User: How does this 94-residue minibinder sit on its target, a ferrous iron transporter FeoA-like domain-containing protein from Cyanobacteriota?

Target: MFDSLTVSGSSLRLLKVGERGVIARIKGTNSTVTEQLTRLGLSPGTSITLEQRFPRFVVRTGKGPLALTQSMIQSIYVRISTL

Starting design: MKEILERILGKVAEAVLETNGRFSEGFLLVGGYDASFTNKDGIVTINVFDDLIPDEEPLEVLEIPLEELNEEFLEKYLEYAKLPVEEVFILLEN

A model of the two together, with the target as the first chain:
């Protein structure tokens, strides 16, 4: 049984406007950023859609649009949904 | 903020020169600030935000013609452009 030695996803930066992804992993190198993500309801399993990249990276969740800082984007990896 | 803006400007000018102006957008994380910049219609627009606050209002907005972000511009900010940034991401034009 091959478990995943690579529970990987694409960096959130690579998501294109209109694409949907599911958060696969959050890199926990900064506890401040991790706490912010928890407060915003962003965790592995959360489905997001990129609405906007400029001037701020905005994702849509079940709770509505959320603007993300670069530190947050850097920490998030998604499995991109191709529809 | 003033030194942070100089670091941002230097890095943006460096990015413009390194890509020959062939980029659509970029992001910088420096000194606790996010800089989001785009290249559209010959204008480079830079929006600066506090890294810790997911607010949609920028702290600063700068608009600079692409041709002004040249080697002479970079020379003015060279010492700041050499300083490391925490993160750089640039989306090249295709």
């Amino acid at each position: 049984m091959f478990d995943s030695l690579t529970v990987s996803g694409s960096s959130l930066r690579l998501l294109k406007v209109g694409e949907r992804g599911v958060i696969a992993r959050i890199k926990g190198t900064n506890s401040t950023v991790t706490e912010q993500l928890t407060r915003l309801g962003l965790s592995p399993g959360t489905s997001i859609t990129l609405e906007q990249r400029f001037p701020r990276f905005v994702v849509r969740t079940g709770k509505g649009p959320l603007a993300l800082t670069q530190s947050m984007i850097q920490s998030i990896y998604v499995r991109i949904s191709t529809l | 903020m003033k030194e942070i803006l100089e670091r941002i400007l230097g890095k943006v000018a460096e990015a413009v020169l390194e890509t020959n102006g062939r980029f659509s957008e970029g992001f910088l994380l420096v000194g606790g600030y996010d800089a989001s910049f785009t290249n559209k219609d010959g204008i480079v627009t830079i929006n600066v935000f506090d890294d810790l606050i997911p607010d949609e209002e920028p702290l600063e907005v700068l608009e600079i013609p692409l041709e002004e972000l040249n080697e002479e511009f970079l020379e003015k900010y060279l010492e700041y452009a050499k300083l490391p940034v925490e993160e750089v991401f640039i989306l090249l034009e295709n």

Advisor: All structures and binding changes here come from a model's predictions, not from laboratory measurement. The binder lays its strands against a target loop running through Arg53, Phe54, Pro55 and Arg56, while its own loop, from Asp51 to Asp55, reaches the target's Thr69, Ser71 and Met72. The binder's Glu25, Asp34 and Glu87 form salt bridges with the target's Arg53, Arg56 and Arg13, respectively. Each swap is made in the binder and compared with the working design, the best so far.

User: What does Phe49→Tyr do? That ring, on the third strand, rests against the target's Pro55 and Arg56.

Advisor: Predicted affinity is lower. The model cannot place this design reliably, so its contacts are unknown, but the added hydroxyl may fit poorly against the target loop.

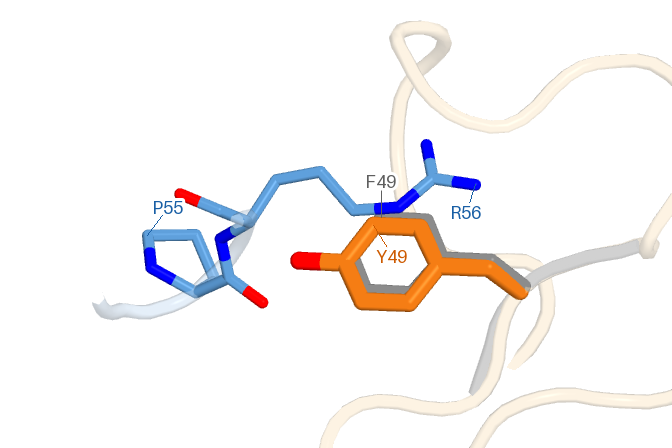
Phe49→Tyr is overlaid on the earlier pose, with the old side chain gray, the new one orange and the target's Pro55 and Arg56 blue. Here and below, any dashes link polar atoms that lie close in one sampled model; only those that persist from model to model count as bonds in the text.

User: And Asp51→Thr? This loop residue hydrogen-bonds to the target's Ser71 and, through its backbone, to Thr69.

Advisor: The design is inferior by the score and has no dependable pose. Threonine can still hydrogen-bond, but perhaps cannot replace a carboxylate at the start of a target helix, where negative charge is often favorable.

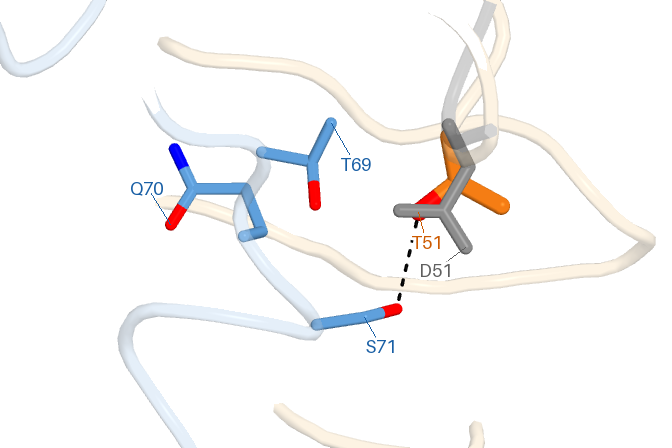
Asp51→Thr is shown with the target's Thr69, Gln70 and Ser71.

User: The binder's Pro54 leans on the target's Met72. What about Pro54→Arg?

Advisor: That swap is predicted to destabilize the complex. No clear arrangement emerges, though a flexible, charged residue could sacrifice both proline's stiffening of the loop and its nonpolar contact.

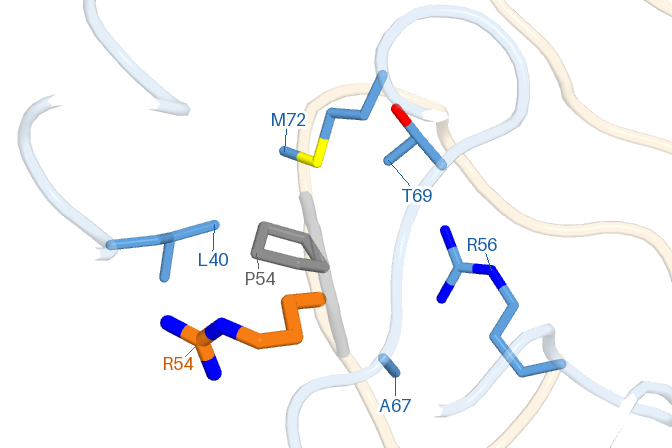
Pro54→Arg is overlaid on the earlier pose near the target's Leu40, Arg56 and Met72.

User: What happens with Glu25→Lys, where the first strand pairs with the target's Arg53?

Advisor: Predicted affinity decreases, and the binder's placement becomes uncertain. The charge reversal probably turns a salt bridge into repulsion.

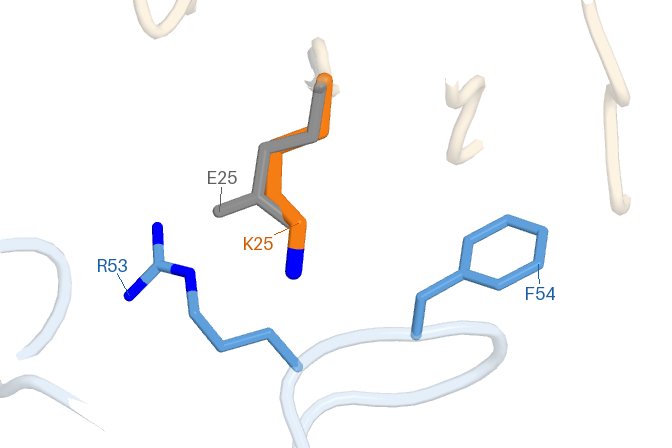
Glu25→Lys is overlaid on the earlier pose beside the target's Arg53 and Phe54.

User: How about Phe49→Gln with Asp55→Trp? Phe49 covers the target's Pro55 and Arg56, and the backbone of Asp55 bonds to that arginine.

Advisor: The pair has lower predicted affinity, without a trustworthy pose. Losing the aromatic face could matter, as could putting a bulky ring in place of an acid near arginine, but the effects cannot be separated.

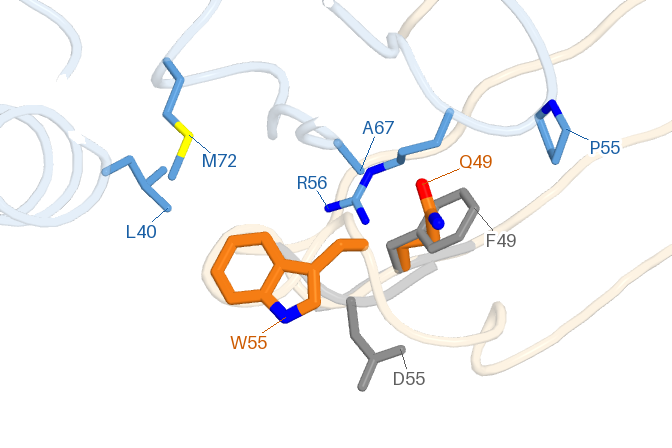
Phe49→Gln and Asp55→Trp are overlaid on the earlier pose near the target's Pro55, Arg56 and Met72.

User: Asp50, on the third strand, only grazes the target's Arg56. What does Asp50→Ser do?

Advisor: Predicted affinity increases, and Ser50 joins the working design. Its backbone hydrogen-bonds to the target's Arg56. Elsewhere, the target's Arg13 gains contact with the binder's Phe27 and loses its salt bridge to Glu87. Since the new bond uses the backbone, a small, neutral side chain may help indirectly, by letting the strand settle.

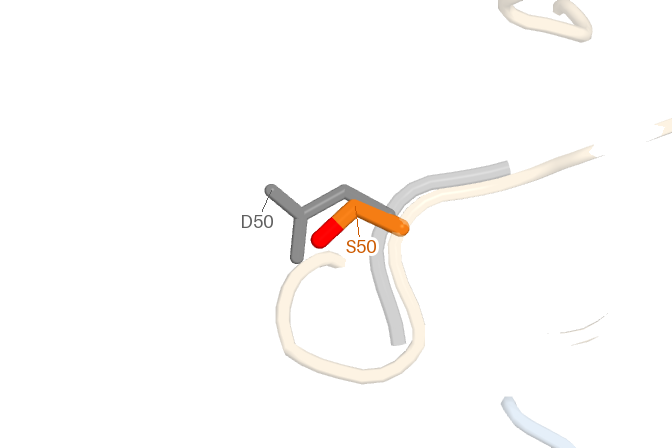
Asp50→Ser is shown with no target residue near enough to be drawn.

User: What about Phe27→Asp with Phe49→Asp? The first ring touches the target's Arg13 and Gln70, the second its Pro55 and Arg56.

Advisor: Predicted affinity is far lower, and the model finds no convincing placement. Acids might seem suited to those arginines, but apparently cannot make up for the broad surface of one or both rings.

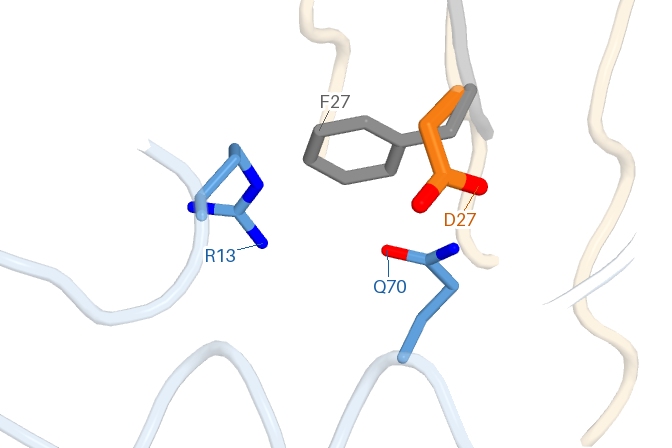
Phe27→Asp is overlaid on the earlier pose with the target's Arg13 and Gln70.

User: And Phe49→Leu alone, at that same contact with the target's Pro55 and Arg56?

Advisor: It is far inferior by the score, with no reliable contacts to inspect. Being hydrophobic seems insufficient here; a flat ring probably lies against proline and arginine better than a branched chain does.

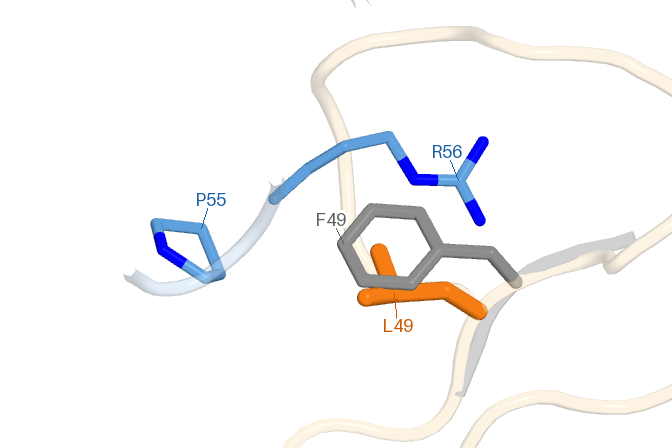
Phe49→Leu appears beside the target's Pro55 and Arg56.

User: What of Thr45→Val with Pro54→Phe? In the working design, Thr45 just brushes the target's Phe54, while the binder's Pro54 meets the target's Thr69 and Met72.

Advisor: Predicted affinity decreases. Val45 sits against the target's Phe54, and the binder's new phenylalanine keeps the target's Met72 while trading Thr69 for Leu40. These contacts do not explain the decline, though losing proline's rigidity might.

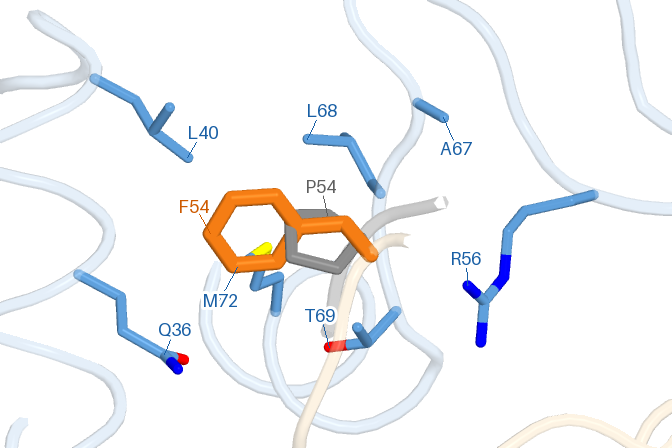
Pro54→Phe is shown among target residues including Leu40, Thr69 and Met72.

User: How do Asp34→Trp and Phe49→Trp fare? Asp34 pairs with the target's Arg56 and bonds to its Gln70 backbone, while Phe49 lies on its Pro55 and Arg56.

Advisor: Together they are predicted to destabilize the complex severely, leaving the pose unresolved. Tryptophan cannot form the salt bridge, and either large ring could crowd the target's Arg56.

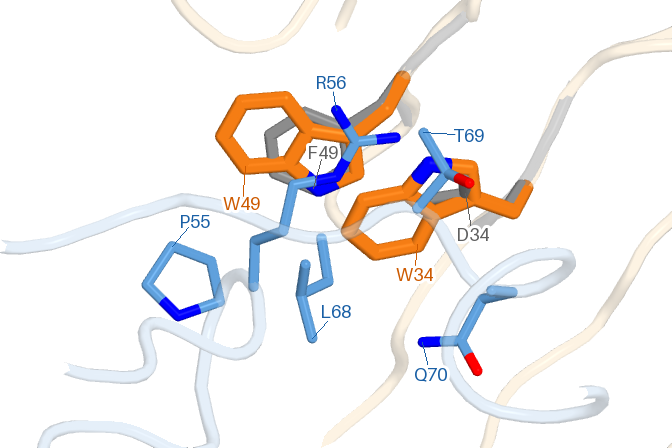
Asp34→Trp and Phe49→Trp are overlaid on the earlier pose near the target's Pro55, Arg56 and Gln70.

User: Asp51 now hydrogen-bonds to the target's Ser71 side chain and the backbone of its Gln70 and Ser71. What does Asp51→Val do?

Advisor: Predicted affinity decreases sharply. The model offers no firm pose, but valine's side chain cannot hydrogen-bond, which likely leaves those target groups without a partner.

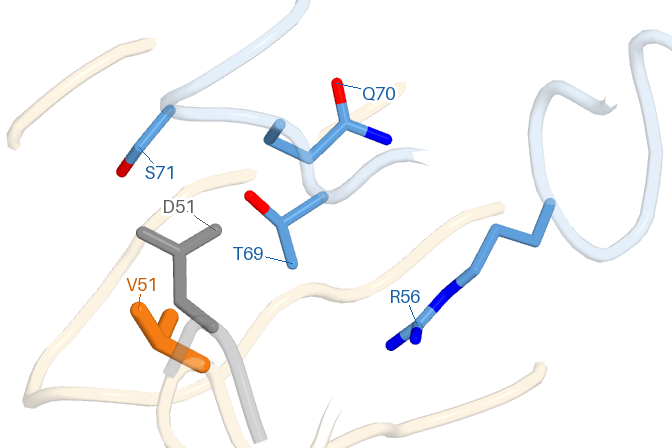
Asp51→Val is shown with the target's Arg56, Thr69, Gln70 and Ser71.

User: And Asp51→His, at those same bonds to the target's Gln70 and Ser71?

Advisor: This design is far inferior by the score and cannot be placed with confidence. Alongside threonine and valine, histidine suggests that the site favors aspartate's compact shape and negative charge, beyond mere polarity.

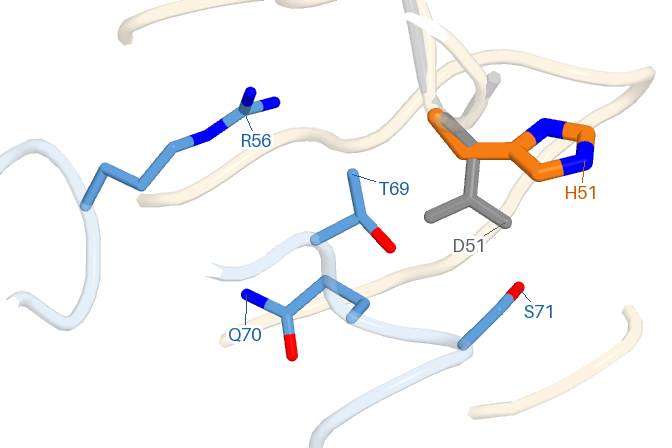
Asp51→His appears near the target's Arg56, Thr69, Gln70 and Ser71.

User: What about Phe27→Tyr, on the first strand, where the ring touches the target's Arg13 and Gln70?

Advisor: Predicted affinity is higher, so Tyr27 is carried forward with Ser50. It hydrogen-bonds to the target's Arg53 backbone and rests against its Phe57 and Gln70, while the target's Arg13 leaves the ring and regains its salt bridge with the binder's Glu87. The hydroxyl probably adds a polar anchor without giving up aromatic contact.

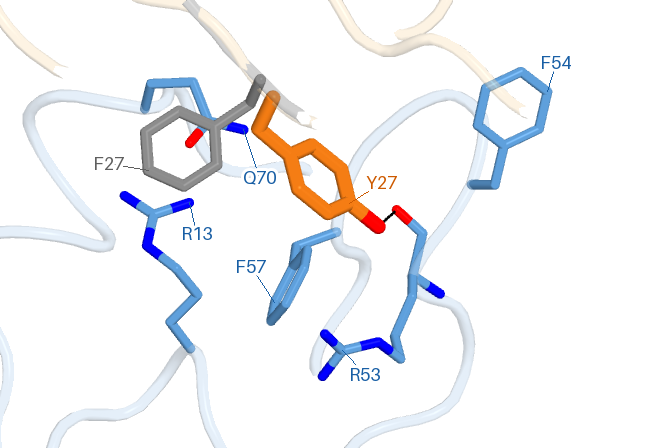
Phe27→Tyr is shown among the target's Arg13, Arg53, Phe54, Phe57 and Gln70.

User: What happens when Phe49→Tyr and Asp51→Thr come together? Phe49 still meets the target's Pro55 and Arg56, and Asp51 its Gln70 and Ser71.

Advisor: Predicted affinity is much lower, with no credible pose. Each swap is unfavorable alone in the starting design, and the pair plausibly disturbs neighboring footholds that Ser50 and Tyr27 cannot replace.

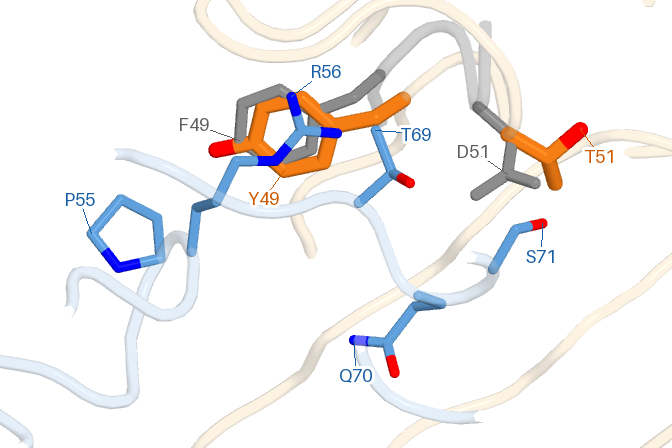
Phe49→Tyr and Asp51→Thr appear with the target's Pro55, Arg56, Gln70 and Ser71.

User: And Ile53→Gln with Pro54→Val? In this binder loop, the Ile53 backbone bonds to the target's Arg56, and Pro54 touches the target's Met72.

Advisor: They are predicted to destabilize the complex greatly. Gln53 only skims the target's Arg56 and Thr69, while Val54 contacts its Ala67 and Met72. The backbone bonds from binder positions 53 and 55 to that arginine disappear, suggesting that one or both swaps reshape the loop.

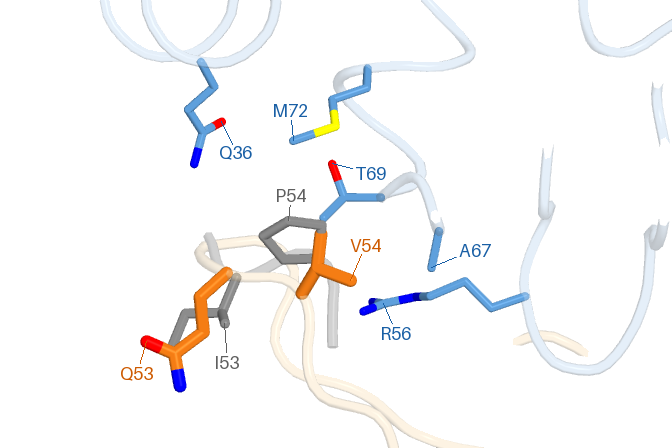
Ile53→Gln and Pro54→Val are shown near the target's Arg56, Ala67, Thr69 and Met72.

User: How about Thr38→Phe with Ser50→Glu? Thr38, on the second strand, touches the target's Phe54, and Ser50 has its backbone bond to the target's Arg56.

Advisor: Predicted affinity decreases steeply. Both contacts persist, but the binder's Asp51 loses its bond to the target's Gln70 backbone and its close fit against Ser71, and the binder's Phe89 leaves the target's Leu14. An acid at position 50 may unsettle the adjacent loop, consistent with serine outranking aspartate, although the bulky Phe38 could also be responsible.

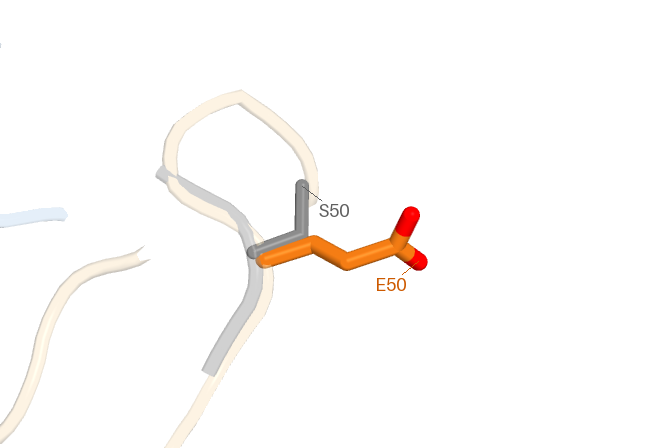
Ser50→Glu is shown with no target residue close enough to appear.

User: What do Thr38→Leu and Leu91→Tyr do? Thr38 contacts the target's Phe54, and Leu91, on the fifth strand, scarcely reaches the target's Arg53.

Advisor: They are predicted to stabilize the complex, and both enter the working design. Leu38 keeps the contact with the target's Phe54, while Tyr91 hydrogen-bonds to the target's Arg13 backbone and lies against its Arg53. The binder's Tyr27 now leans on Arg53 too, though Phe89 loses the target's Leu14. The new bond and a better nonpolar fit are both plausible contributors, but neither swap is assessed alone.

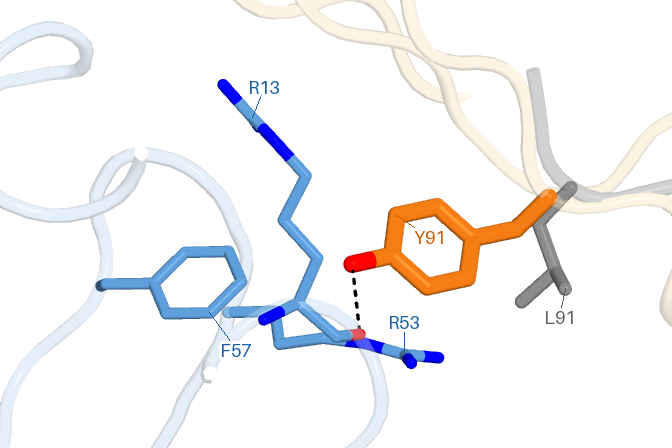
Leu91→Tyr appears beside the target's Arg13, Arg53 and Phe57.

User: And Phe89→Glu, where the fifth strand rests on the target's Arg13?

Advisor: Predicted affinity is lower, so Phe89 stays. Glu89 touches that arginine without forming a salt bridge, and the binder's Tyr27 and Tyr91 no longer press against the target's Arg53. The phenylalanine may help position those neighboring rings.

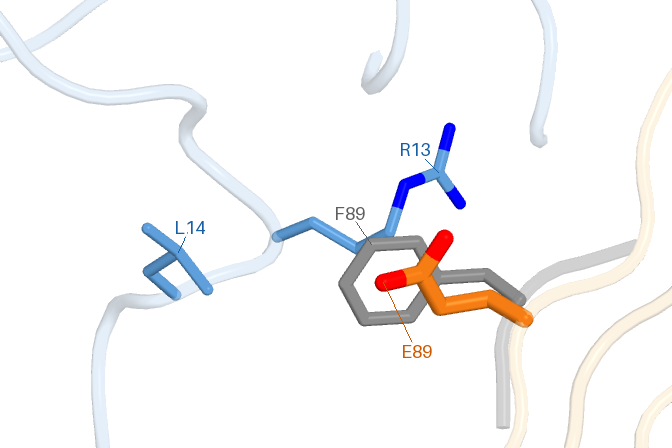
Phe89→Glu is shown with the target's Arg13 and Leu14.

User: Which design ranks best overall?

Advisor: The one carrying Phe27→Tyr, Thr38→Leu, Asp50→Ser and Leu91→Tyr. Its predicted affinity is far higher than the starting design's, and its interface is modelled with confidence.

Final design: MKEILERILGKVAEAVLETNGRFSEGYLLVGGYDASFLNKDGIVTINVFSDLIPDEEPLEVLEIPLEELNEEFLEKYLEYAKLPVEEVFIYLEN

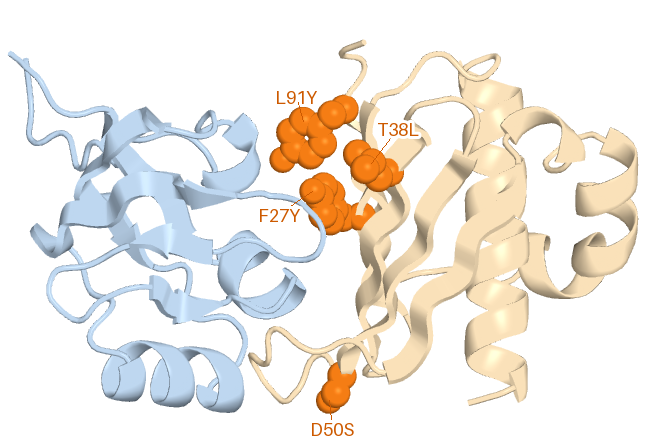
The whole final complex shows the target in pale blue and the binder in pale orange, with side chains that differ from the start as orange spheres.

User: So what does this target want from a binder?

Advisor: The predictions favor a sheet that combines aromatic surfaces with precisely placed acids. The clearest preferences are the binder's Phe49, against the target's Pro55 and Arg56, and its Asp51, at the start of the target helix bearing Gln70 and Ser71. Every design replacing either ranks lower, even with a conservative swap. The binder's Glu25, Asp34 and Glu87 pair with target arginines, though only Glu25 is probed alone.

Tyrosine is favored where it can bond to the target backbone, at binder position 27 and possibly 91, which is supported only together with Leu38. The predictions also favor a small, neutral serine at 50, phenylalanine at 89, and a loop retaining Ile53 and Pro54, which presents its backbone to the target's Arg56. They argue against positive charge at 25, against replacing the loop's proline, and against trading an aromatic contact for an acid merely because a target arginine is nearby.